The starting design was an antibody Fv, a heavy chain (HC) paired with a light chain (LC), modelled against a transcriptional regulator from Bacteroidota. Numbering is sequential along each chain shown, and residues without an HC or LC label belong to the target.

Target: MKLVIVTAVEEFQKDVLKLFKNSNIQNFSSSDIDGHKNSAPVLMASSWFPGEKFGNESRLFFSFTNDENIDVLFLQIKEFNNQLETNNPIKAVVVPIEKFI

Starting design: VH: EVQLQESGPSLVKPSQTLSLTCSVTGDSDTIFFWSWIRKFPGNKLEYMGYINKGGKTEYHPSLKSRISITRDTSKNQYYLQLNSVTTEDTATYYCARSGLEYWGQGTSVTVSS VL: DIVLTQSPATLSVTPGDSVSLSCRASQSIDLFLHWYQQKSHESPRLLIKYAKFLQSGIPSRFSGSGSGTDFTLSINSVETEDFGMYFCQQTGNLPYTFGGGTKLEIK

The LC lay along a target helix, with LC L31, F32, Y50 and F53 covering the stretch from E68 to E79. LC Y50 and T91 hydrogen-bonded to E79, and LC Y96 to Q83. HC F32 rested against L19 and F80, and HC F33 against Q83. Salt bridges joined HC D29 to K18, HC K53 to D15 and HC K56 to E85, although the like-charged HC E58 also sat near E85.

All structures and outcomes here were computed, and none was tested experimentally. Each variant was compared with its parent, the best design up to that point.

## Variant 1: LC 32

Changing F to Y at LC position 32 left predicted affinity about the same. The phenylalanine had lain against L75, K78 and E79. Tyrosine kept L75 and E79 and hydrogen-bonded to the L75 backbone, but lost K78, perhaps an even trade. The starting design remained the parent.

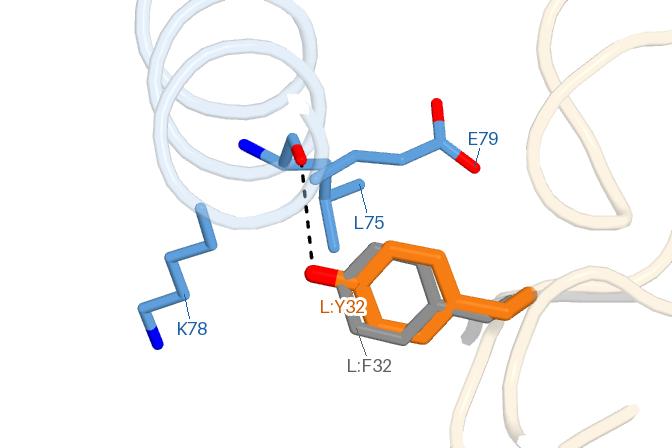
F to Y at LC 32 beside L75, K78 and E79, with the old side chain gray, the new one orange and target residues blue. These views use one predicted model apiece and draw its polar contacts as dashes; the text counts only contacts that most of the models share.

## Variant 2: HC 54 and 56

G to T at HC position 54, with K to Q at HC position 56, was predicted to strengthen binding. Glycine had made no lasting contact, whereas threonine reached the hydrophobic L84. Glutamine replaced the salt bridge to E85 with packing and a hydrogen bond to its backbone, and HC N52 gained a bond to the Q83 backbone. A closer fit to this target loop may have outweighed the lost charge pair, though neither change could be credited alone. Both were carried forward.

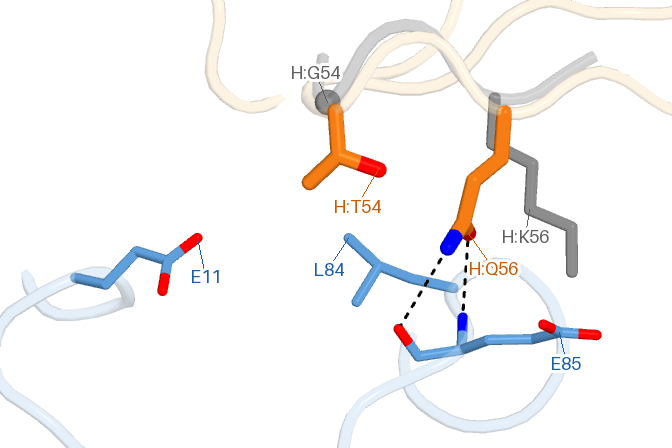
G to T at HC 54 and K to Q at HC 56, near E11, L84 and E85.

## Variant 3: HC 31

Predicted binding held steady with I to V at HC position 31. Isoleucine had touched K14, D15 and K18, while valine, one carbon shorter, only grazed K18. Packing against these charged residues apparently contributed little. The parent stayed.

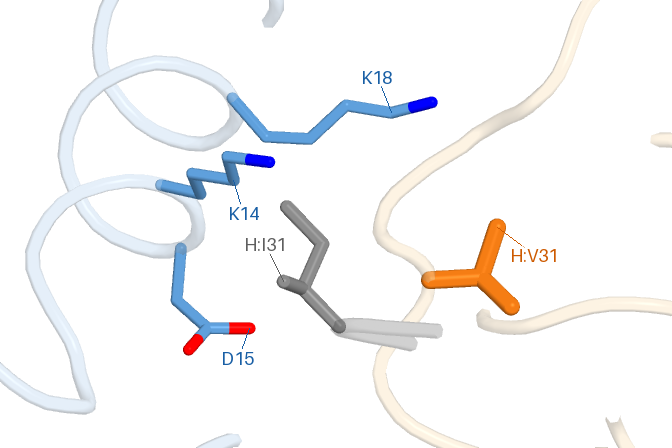
I to V at HC 31, with K14, D15 and K18.

## Variant 4: HC 32 and 56

F to G at HC position 32 and Q to R at HC position 56 together made a poorer predicted binder. Glycine lost the ring's contact with K18 and only brushed F80. Arginine restored a salt bridge to E85 but gave up the backbone hydrogen bond. HC K53 also lost its bond to the E11 backbone, and HC I31 its contact with K14. The charge pair apparently could not offset these losses, and neither change was kept.

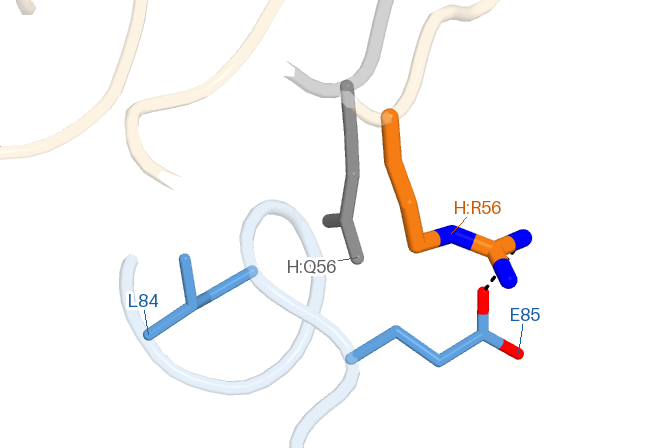
Q to R at HC 56, beside L84 and E85.

## Variant 5: LC 31 and 50

Predicted affinity fell sharply with L to W at LC position 31 and Y to S at LC position 50. Leucine had touched L75, while tyrosine had spanned L75, Q76 and E79 and hydrogen-bonded to E79. The variant could not be placed reliably on the target. Serine was probably too short to replace the ring, and tryptophan may have crowded the helix. Both changes were dropped.

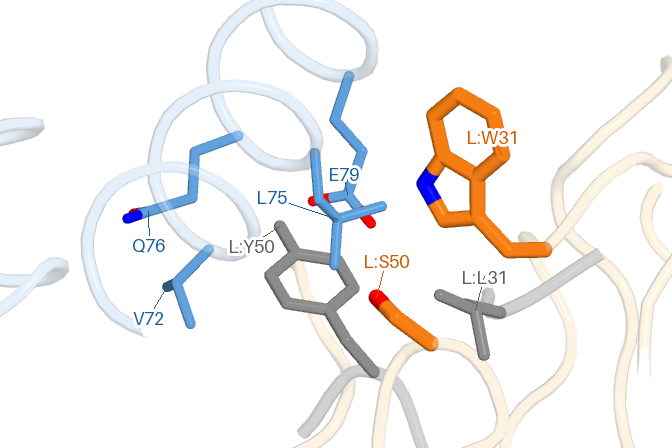
L to W at LC 31 and Y to S at LC 50, with V72, L75, Q76 and E79.

## Variant 6: HC 33 and LC 91

F to L at HC position 33, alongside T to V at LC position 91, was computed to be neutral. Leucine still leaned on Q83. Valine, shaped like threonine but lacking its hydroxyl, lost the hydrogen bond to E79. Nearby, HC F32 moved from K18 to F80 and Q83, and HC T30 took over K14 as HC I31 left K14 and D15. This rearrangement may have compensated, or the bond may have mattered little. The parent was retained.

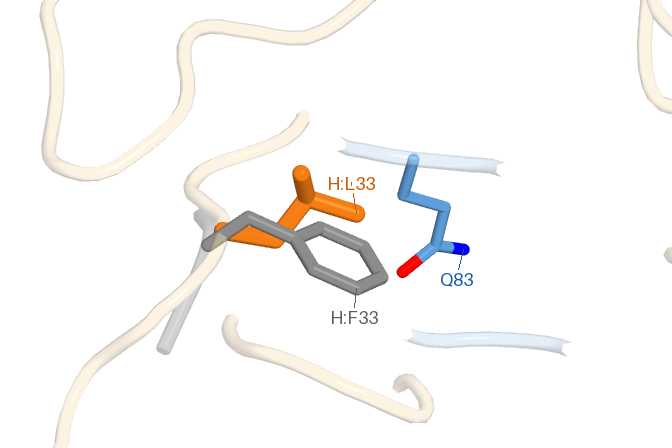
F to L at HC 33, next to Q83.

## Variant 7: LC 32 and 53

Making the change F to I at both LC position 32 and LC position 53 was computed to be strongly unfavorable. LC I32 kept K78 but lost L75 and E79, and LC I53 kept V72 but lost E68. The HC contacts with K14 and the E11 backbone also disappeared. Isoleucine preserved hydrophobicity, so the loss suggested that a ring's breadth and reach mattered at one or both sites. Neither change was adopted.

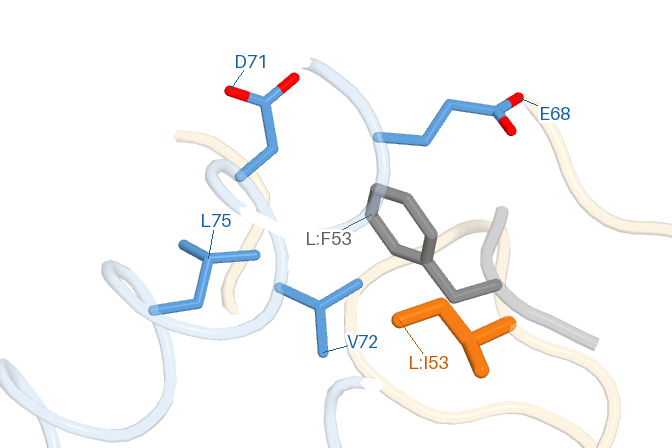
F to I at LC 53, with E68, D71, V72 and L75.

## Variant 8: HC 53

K to L at HC position 53 was predicted to weaken binding. Lysine had formed a salt bridge with D15 and a hydrogen bond to the E11 backbone while its carbon chain lay against L84. Leucine kept L84 and added F80, but could make neither polar interaction. The extra hydrophobic contact seemed a poor substitute, and the lysine stayed.

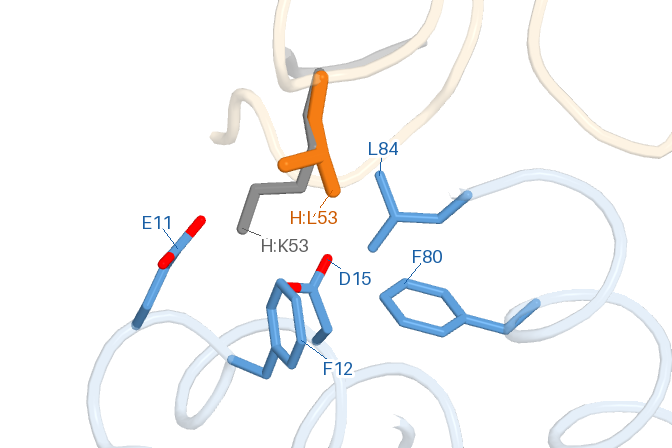
K to L at HC 53, among E11, F12, D15, F80 and L84.

## Variant 9: HC 32 and 50

With F to D at HC position 32 and Y to L at HC position 50, predicted affinity hardly moved. Aspartate turned packing against K18 into a salt bridge, while leucine lost the tyrosine's contact with Q83 and HC I31 left K14. Gain and loss may have cancelled, or each may have been small. The parent was unchanged.

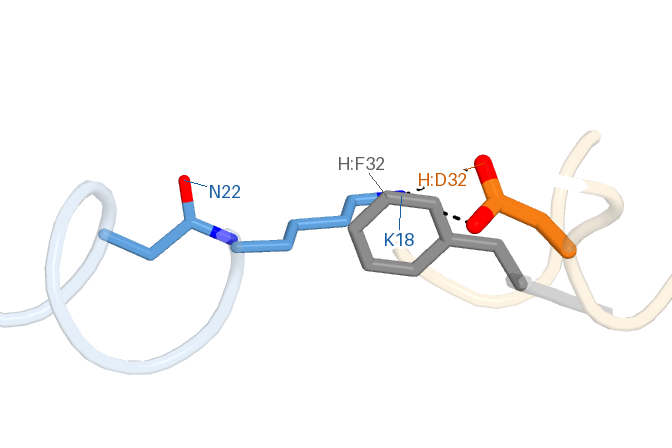
F to D at HC 32, near K18 and N22.

## Variant 10: LC 30

D to L at LC position 30 lowered predicted affinity. Both side chains only skimmed K78, so the contacts did not explain the result. Losing a longer-range attraction to that lysine, or exposing a hydrophobic group to water, were possible causes. The aspartate was kept.

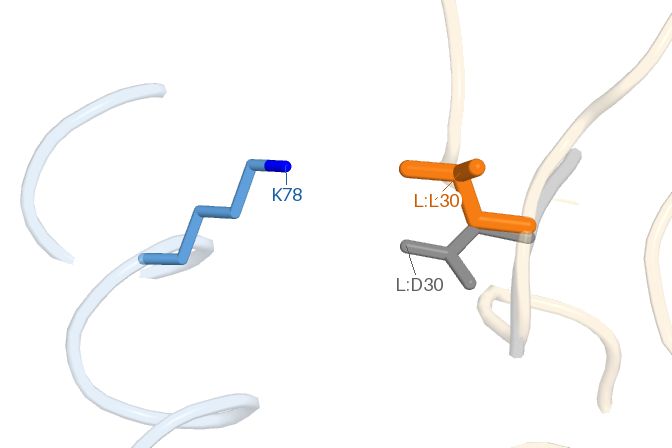
D to L at LC 30, beside K78.

## Variant 11: HC 50 and LC 96

Y to I at HC position 50 plus Y to D at LC position 96 gave a much poorer predicted binder. Both tyrosines had engaged Q83, the HC one by packing and the LC one by a hydrogen bond. Their shorter replacements scarcely reached it, the binder shifted, and HC I31 lost K14 and D15. Since leucine at HC 50 had been tolerated in variant 9, suspicion fell on LC 96 or the combined loss, without clearing isoleucine. The variant was discarded.

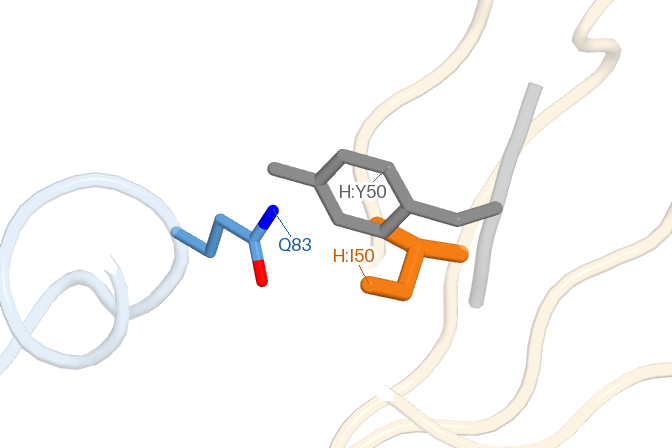
Y to I at HC 50, next to Q83.

## Variant 12: HC 52 and 54

The pair N to S at HC position 52 and T to A at HC position 54 was computed to be unfavorable. Serine lost asparagine's hydrogen bond to the Q83 backbone, alanine no longer reached L84, and HC I31 lost K14. Trimming these side chains undid contacts gained in variant 2, supporting the value of a close fit here. The parent stood.

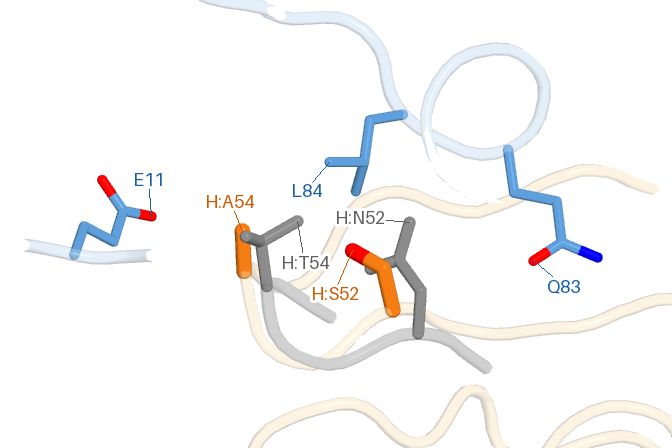
N to S at HC 52 and T to A at HC 54, with E11, Q83 and L84.

## Variant 13: HC 29 and LC 50

D to Y at HC position 29 and Y to R at LC position 50 were predicted to weaken binding greatly. No dependable binding arrangement emerged. The changes removed the charge that had paired with K18 and the ring that had covered L75, Q76 and E79. Arginine could in principle pair with E79, but would cover the helix differently. As in variant 5, the second change prevented blaming the loss of LC Y50 alone. Neither was kept.

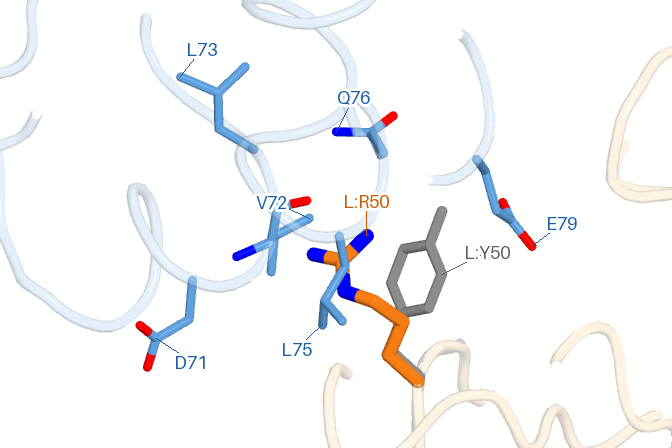
Y to R at LC 50, laid onto the parent's pose, with V72, L75, Q76 and E79.

## Variant 14: HC 32 and LC 53

Predicted affinity rose with F to D at HC position 32 and F to Y at LC position 53. The aspartate lost the ring's contact with K18 and, unlike in variant 9, found no steady partner. Tyrosine met E68 and V72 just as phenylalanine had. The contacts therefore did not explain the gain, although both changes added polarity that might suit partly exposed sites. This variant became the parent.

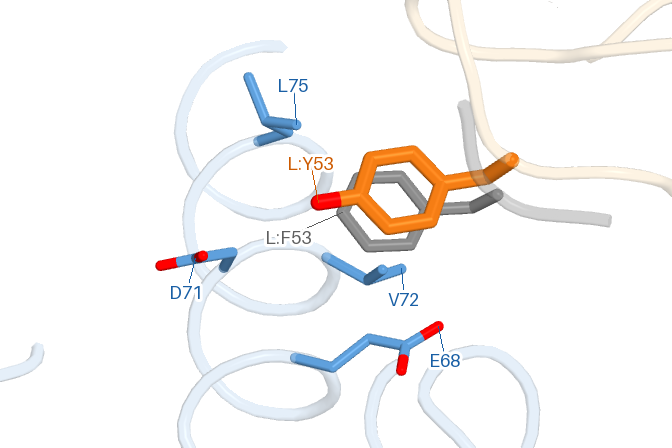
F to Y at LC 53, with E68, D71, V72 and L75.

## Variant 15: HC 50 and LC 53

Y to P at HC position 50, combined with Y to G at LC position 53, caused a steep fall in predicted affinity. The variant had no trustworthy placement on the target. One ring had contacted Q83, the other E68 and V72. Glycine left nothing to cover the helix, and proline may also have distorted the HC backbone. Both tyrosines were retained.

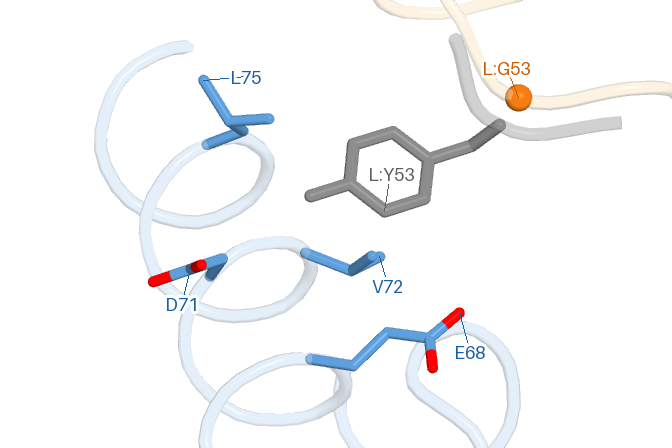
Y to G at LC 53, with E68, D71, V72 and L75.

## Variant 16: LC 94

L to K at LC position 94 produced a better predicted binder. Leucine had lacked a consistent target contact, whereas lysine hydrogen-bonded to the N82 backbone. Its long side chain and amino group probably suited an available carbonyl near the helix end. The change was carried forward.

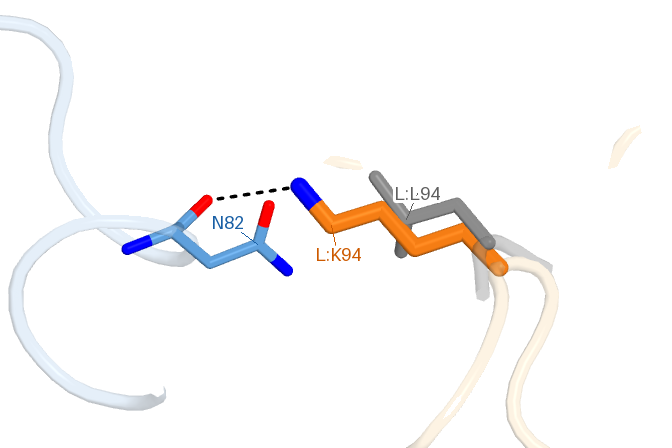
L to K at LC 94, beside N82.

## The resulting design

Variant 16 was the best overall and a far better predicted binder than the start. It carried D32, T54 and Q56 in the HC and Y53 and K94 in the LC. Its confidently modelled interface also included a salt bridge from LC K49 to E79, while HC R97 sat near the like-charged K18.

Final design: VH: EVQLQESGPSLVKPSQTLSLTCSVTGDSDTIDFWSWIRKFPGNKLEYMGYINKTGQTEYHPSLKSRISITRDTSKNQYYLQLNSVTTEDTATYYCARSGLEYWGQGTSVTVSS VL: DIVLTQSPATLSVTPGDSVSLSCRASQSIDLFLHWYQQKSHESPRLLIKYAKYLQSGIPSRFSGSGSGTDFTLSINSVETEDFGMYFCQQTGNKPYTFGGGTKLEIK

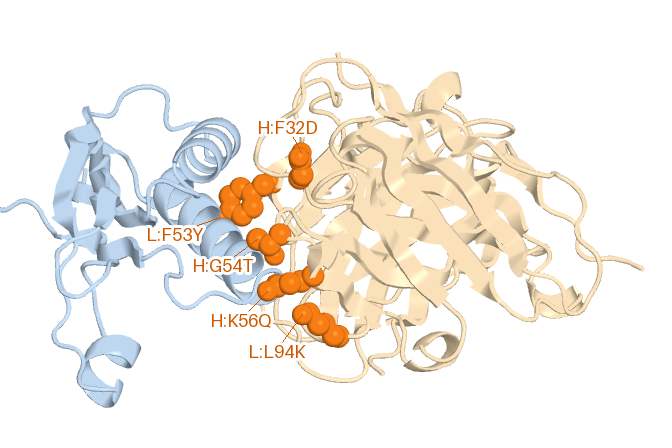
The whole final complex, with the target pale blue, the binder pale orange and side chains that differ from the start as orange spheres.

## What the predictions favored

Along the helix from V72 to E79, the predictions favored aromatic rings: F or Y at LC 32, and Y at LC 50 and 53. Around N82 to E85, they favored hydrogen bonds from LC K94, LC Y96, HC N52 and HC Q56, mostly to the target backbone, with HC T54 against L84. Much of this evidence came from paired changes. Single changes supported lysine at LC 94, lysine at HC 53 to reach D15 and E11, and aspartate over leucine at LC 30.

HC 31, 32 and 33 and LC 91 appeared more forgiving. The predictions argued against stripping rings from the helix face, removing both tyrosines at Q83, shortening HC 52 and 54 together, or trading the charge at HC 53 or LC 30 for a hydrophobic side chain.